Antibody Fv variants against a ribonuclease P protein

The target was the ribonuclease P protein component from Nitrosomonas.

Target sequence: MVRKKYSLPRNRRLHHAKAFSAVFRYRHQVRGNYVQVYAKPNGLSFSRLGLIVSKKVERSAVKRNRIKRILRETFRTFQSCDNAVQMDWVMRQQLPISAEISRQLIAEIRLLMQQLQKCHDS

Starting Fv, numbered sequentially along each chain: VH: QVQLVQSGAEVKKPGSSVKVSCKASGGFLFNSIVSWVRQAPGQGLEYLGYIVPLSSPARYNQKFKGRVTITADKSTSTAYMELSSLRSEDTAVYYCARTQFLQATGDNIYYWGQGTMVTVSS VL: DVVMTQSPLSLPVTLGQPASISCRSSQSIDDDDGDIDLYWFQQRPGQSPRRLIYKVSNRDSGVPDRFSGSGSGTDFTLKISRVEAEDVGVYYCMQESAGLWTFGQGTKLEIK

In silico complex, binder last:
Amino acid sequence: MVRKKYSLPRNRRLHHAKAFSAVFRYRHQVRGNYVQVYAKPNGLSFSRLGLIVSKKVERSAVKRNRIKRILRETFRTFQSCDNAVQMDWVMRQQLPISAEISRQLIAEIRLLMQQLQKCHDS
Amino acid sequence: QVQLVQSGAEVKKPGSSVKVSCKASGGFLFNSIVSWVRQAPGQGLEYLGYIVPLSSPARYNQKFKGRVTITADKSTSTAYMELSSLRSEDTAVYYCARTQFLQATGDNIYYWGQGTMVTVSS
Amino acid sequence: DVVMTQSPLSLPVTLGQPASISCRSSQSIDDDDGDIDLYWFQQRPGQSPRRLIYKVSNRDSGVPDRFSGSGSGTDFTLKISRVEAEDVGVYYCMQESAGLWTFGQGTKLEIK
């Protein structure tokens, strides 16, 4: 039996308001249709992810959990440059997201992350 | 620069319907939120609703739900707004507006169509 | 339901003098992430609206620096430091939530 890992490990998540605020104050950000993405170099050996998926935008708890899962999986599988700067990322949901647009959401997140990802020159 | 070109002025009788088109030059409407706004003569701006052309059902200002239908045609890069059961108070200039997403400044630029005058008279 | 209330609705201003337009929301629109979806639009006579300010205080490209926005919570302000003849028109504040827009009533700026 194959068990698929569906969540980002806890040490790879932003948990505290202080960490979120540090990312926002860095002002390295871009907005898509469904999400706004922020990023800040973190000086760690790995990147971290914080999510803002609020009931003000997505009223259904089931839908919010599905959206969080999609965002975490997209973050976990994102491939960038070989010498990527490790960053603290924040993804904020902007619009209600229905199930049938999951592919468009994944494509949007990858495009926004690609635009914000910093790379070492070597 | 992106241009939004709307269909021409229309004169309609009460009880009929009107469908206003909004075509994006360059064929990238499918990446954008398209919003619709109207302005009755001498009055302020009034929001109707929006669509993301590739994916989600349109969303509406509750005031107009049931009378407004917003659609998009991917193959022609054209959005449409249809207003049914027209009344004299629906006489207005109708605007489409869209964002250019993927701005590194953290927000998108809004572009507006030239407006379409719809006159409802007996 | 958020209601946006502008004041004044009519604003006669002497050329070269400052102007100030207030926008008040019926409930706080501050989000704890520092992103406040409050916008200002200008509509010159006979033209489509044009965005001036996004997210409270950020000027759009090509907007003169005499325009500035500020505010938080329920109270927001658009200021013009020195009114010029081309500033004649109607100014709208707008709040965005989940893609839906709510406009204020508009403030008509005129040169007296």

All structures and outcomes here were computed rather than measured, so every statement about binding is a prediction from a modeled interface.

The first mutant swapped Y to R at position 50 of VH, in CDR-H2, and came out far behind the starting design in the prediction. The tyrosine had rested against target L95, whereas the arginine version could not be placed reliably. A flexible, charged side chain was probably a poor substitute for a ring beside that leucine.

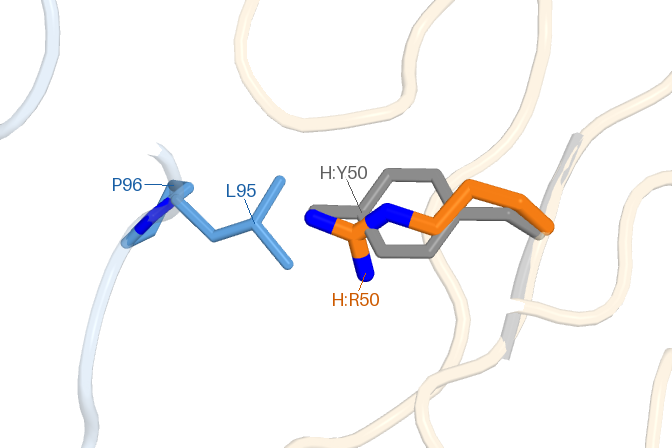
Y to R at VH position 50, overlaid on the earlier pose, with the old side chain gray, the new one orange, and target L95 and P96 blue. Throughout, dashed lines are the polar contacts of just the one model drawn; a bond that most other predictions lack is treated as absent in the text.

Swapping Q to F at position 103 of VH, in CDR-H3, was predicted to be very harmful. The glutamine had only grazed target Q29, V30 and Q115, and the mutant had no dependable binding geometry. The ring may have been too bulky, but such light contacts did not explain so large a loss.

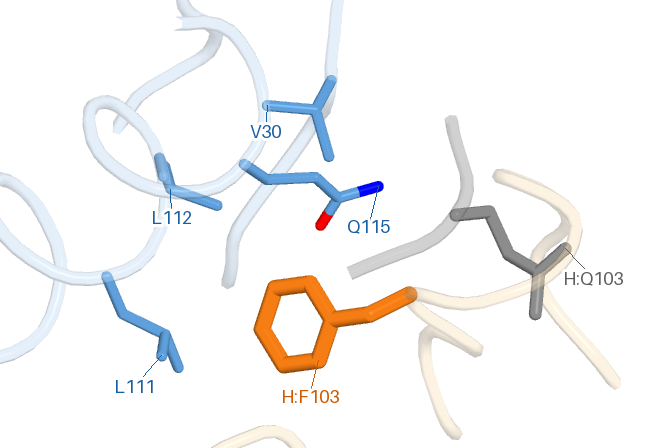
Q to F at VH position 103, with target V30, L111, L112 and Q115.

For N to Y at position 108 of VH, also in CDR-H3, the predicted effect was strongly negative. The asparagine had hydrogen-bonded to the backbone of target R31; with tyrosine, the arrangement of the complex became uncertain. A backbone partner demands a precise distance, which the much longer side chain presumably could not meet.

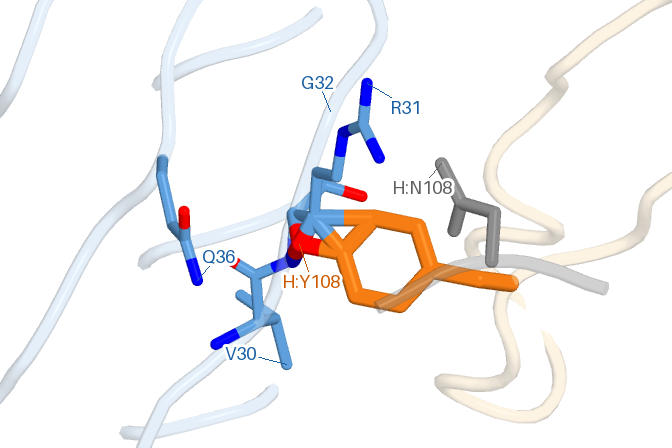
N to Y at VH position 108, with target V30, R31, G32 and Q36.

Y to I at position 50 of VH fell far behind in the prediction. The tyrosine's contact with target L95 gave way to a model too uncertain to interpret. Taken with the arginine result, this suggested that the ring's shape and reach mattered, and that hydrophobicity alone was insufficient.

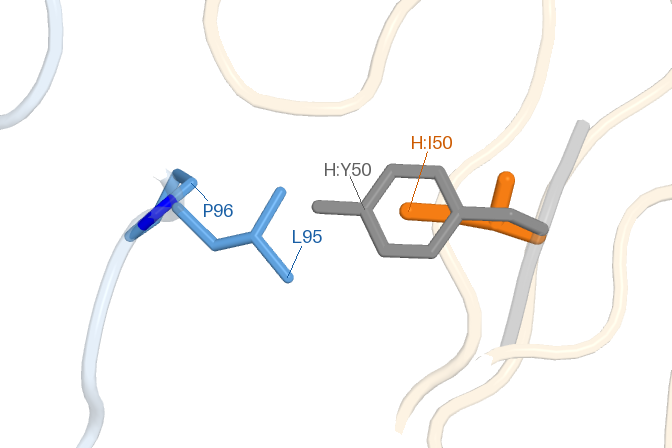
Y to I at VH position 50, overlaid on the earlier pose beside target L95 and P96.

N to S at position 108 of VH was predicted to be harmful, leaving the starting design as the running best. No trustworthy placement emerged. Serine can hydrogen-bond, but it may have been too short to reach the target R31 backbone as asparagine had.

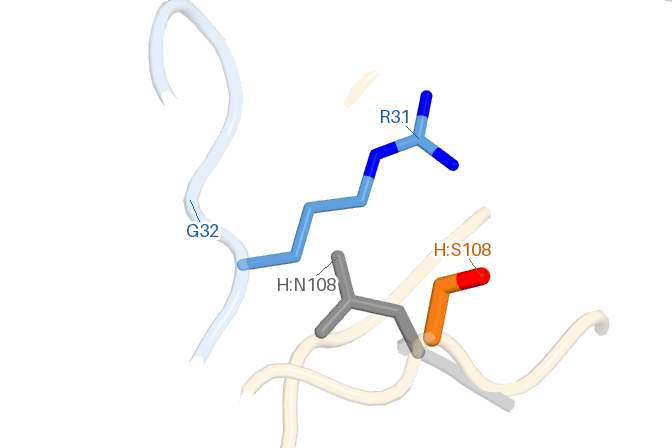
N to S at VH position 108, superimposed on the earlier pose with target R31 and G32.

In CDR-L1, D to P at position 32 of VL came out far ahead in the prediction and became the running best. The aspartate had made no consistent contact, while proline sat against target I52 and R92. Nearby, VL D31 gained packing against target R92, and VL D33 gained packing and a hydrogen bond with target Y38, although VL A98 lost touch with target P96. Proline plausibly supplied a nonpolar surface while stiffening the loop in a shape that suited its acidic neighbors.

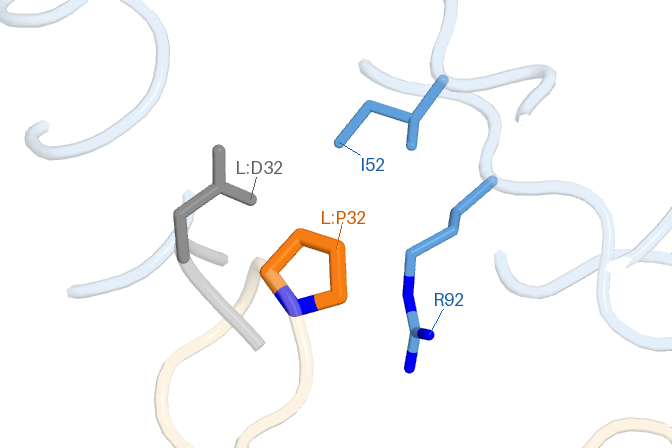
D to P at VL position 32, with target I52 and R92.

On that background, S to G at position 56 of VH, in CDR-H2, was predicted to be harmless but offered no clear gain, and it was not kept. The serine had lacked a steady partner. The glycine backbone hydrogen-bonded to target Y34, and VH N31 picked up a bond to the target R31 backbone, so the contacts left the flat outcome unexplained.

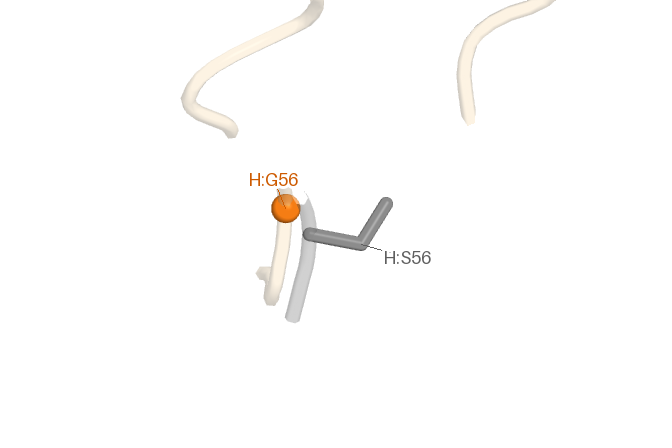
S to G at VH position 56, with no target residue near enough to draw.

The next mutant carried G to T at position 99 of VL, in CDR-L3, and its predicted effect was sharply negative. Glycine had just brushed target Q94 and L95, and the threonine version found no convincing fit. A branched side chain may have crowded this spot or disfavored a backbone conformation open to glycine.

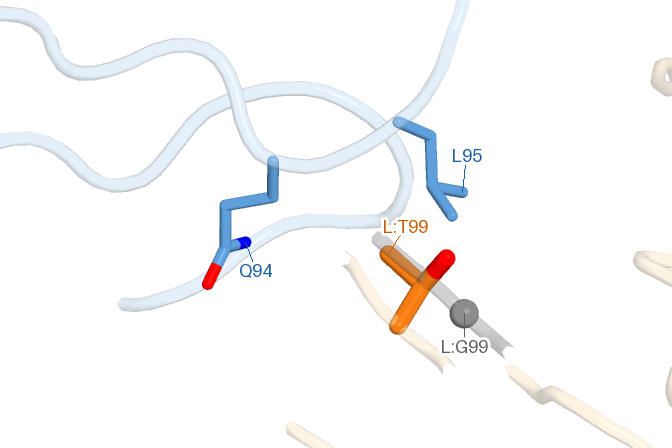
G to T at VL position 99, with target Q94 and L95.

The prediction put N to D at position 31 of VH, in CDR-H1, far behind the running best. Asparagine had made only glancing contact with target R31 and N33, and the mutant's placement was unresolved. Losing the amide's hydrogen-bond donor or adding a charge could have been responsible; a nearby arginine was evidently no guarantee that an acid would suit.

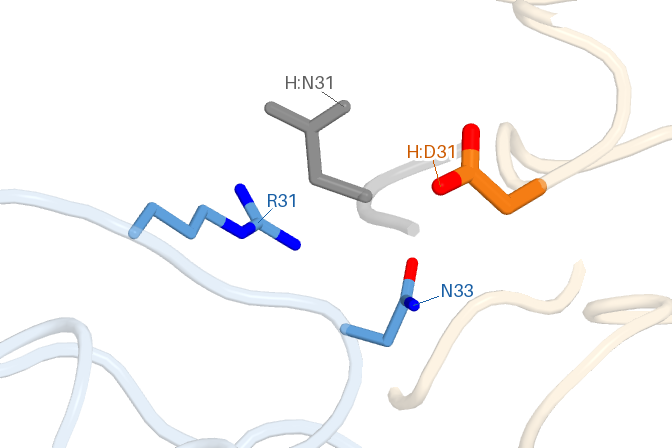
N to D at VH position 31, laid over the earlier pose with target R31 and N33.

S to T at position 55 of VH, in CDR-H2, came out about level in the prediction and was not carried forward. Threonine preserved serine's hydrogen bond to target Y34 and also leaned on target Q104. The hydroxyl seemed to do the work, with the extra methyl merely tolerated.

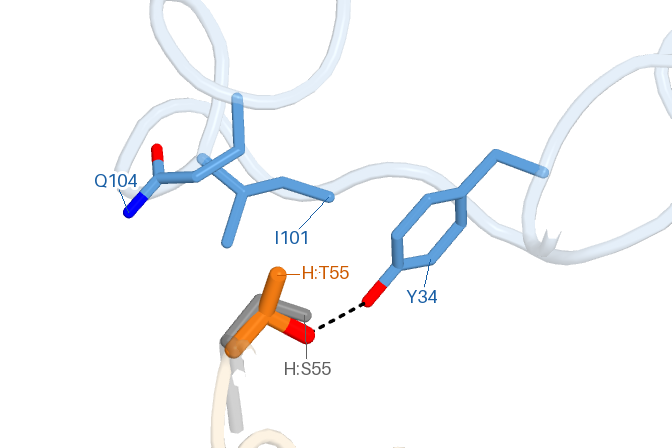
S to T at VH position 55, with target Y34, I101 and Q104.

D to E at position 31 of VL, in CDR-L1, was predicted to be helpful and joined VL P32 in the running best. Aspartate had packed against target R92 and formed a salt bridge with it, whereas glutamate bridged to both target K56 and R92. The extra methylene probably let the same charge reach both basic side chains more easily.

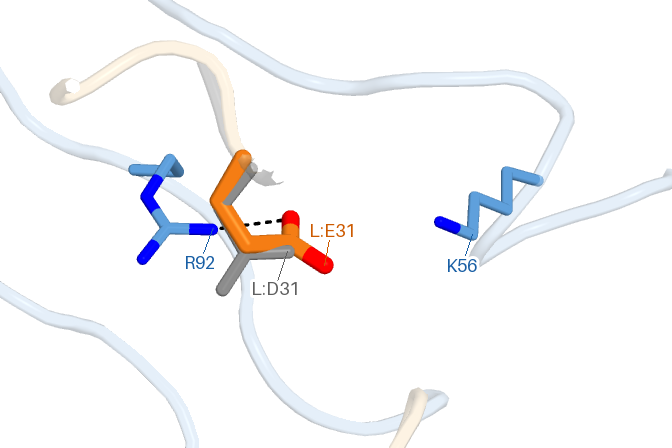
D to E at VL position 31, with target K56 and R92.

With VL E31 in place, S to G at position 56 of VH was tried again; it came out ahead in the prediction and entered the running best. As before, a serine without a stable contact gave way to a glycine whose backbone bonded to target Y34, perhaps through greater conformational freedom. The contacts did not reveal why the swap helped only on this background.

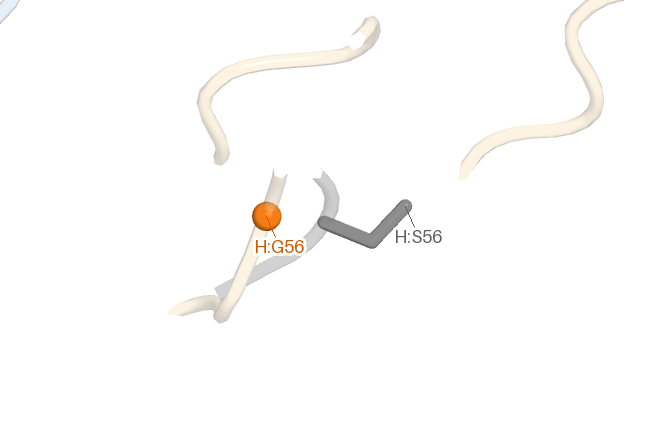
S to G at VH position 56, with no target residue within drawing range.

S to L at position 55 of VH had a large negative predicted effect. Serine had hydrogen-bonded to target Y34 and by now also touched target Q104. Leucine lay against both but could not make the bond. Elsewhere, VH N31 gained a hydrogen bond to the target R31 backbone, and VH F101 lost contact with target G32. Nonpolar bulk apparently could not replace the hydroxyl.

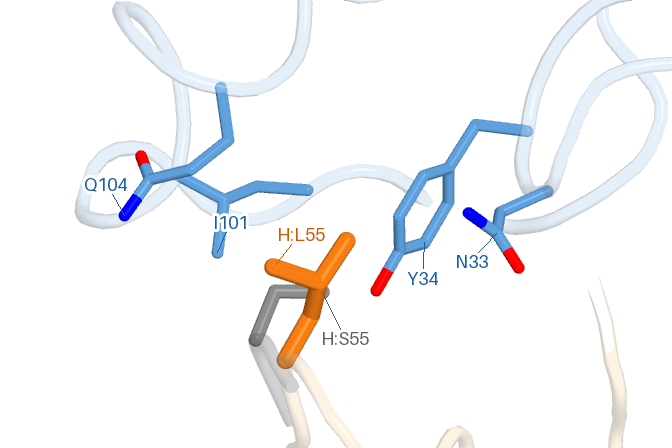
S to L at VH position 55, with target N33, Y34, I101 and Q104.

S to A at position 55 of VH was predicted to be harmful. Alanine also contacted target Y34 and Q104 without serine's hydrogen bond. Since threonine had held level while both nonpolar residues fell behind, the hydroxyl was the likely requirement, with leucine's size perhaps an added cost.

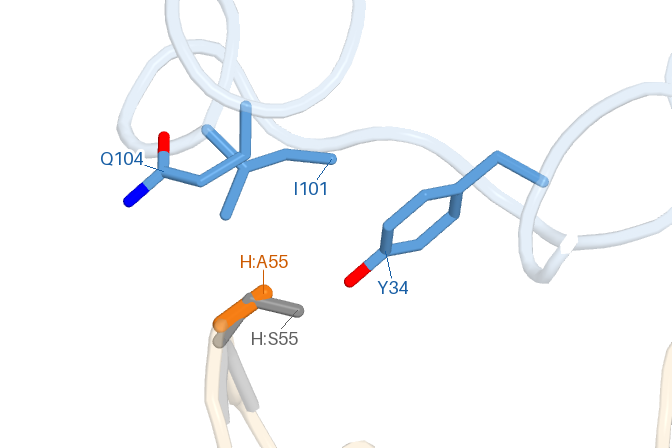
S to A at VH position 55, with target Y34, I101 and Q104.

The best design overall combined D to E at position 31 and D to P at position 32 of VL with S to G at position 56 of VH. It came out far ahead of the start in the prediction, with a confidently modeled interface.

Final Fv: VH: QVQLVQSGAEVKKPGSSVKVSCKASGGFLFNSIVSWVRQAPGQGLEYLGYIVPLSGPARYNQKFKGRVTITADKSTSTAYMELSSLRSEDTAVYYCARTQFLQATGDNIYYWGQGTMVTVSS VL: DVVMTQSPLSLPVTLGQPASISCRSSQSIDEPDGDIDLYWFQQRPGQSPRRLIYKVSNRDSGVPDRFSGSGSGTDFTLKISRVEAEDVGVYYCMQESAGLWTFGQGTKLEIK

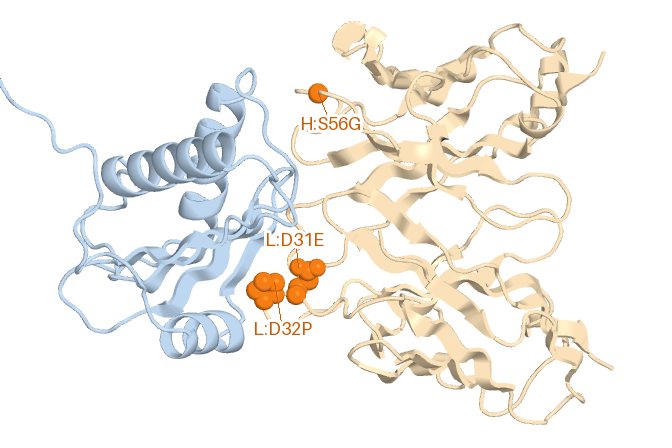
The whole final complex, with the target pale blue, the binder pale orange, and side chains that differ from the start as orange spheres.

Against this target, the predictions favored an acidic CDR-L1 around a compact nonpolar residue. VL E31 and D33 formed salt bridges with target R92, VL P32 met target I52 and R92, and VL D33 also engaged target F24 and Y38; the bridge to target K56 did not persist in the final model. At target Y34, they favored a small hydroxyl residue at VH 55 and, once VL E31 was present, glycine at VH 56. Aromatic rings supplied further packing, with VH Y50 on target L95, VH F30 on target L111 and VH F101 along target R31 to N33, though only the first was varied.

The predictions disfavored arginine or isoleucine at VH 50, nonpolar residues at VH 55, an acid at VH 31, and added bulk at the lightly contacting VH Q103 and VL G99. They also preferred asparagine at VH 108 to serine or tyrosine, although its hydrogen bond was not among the final contacts.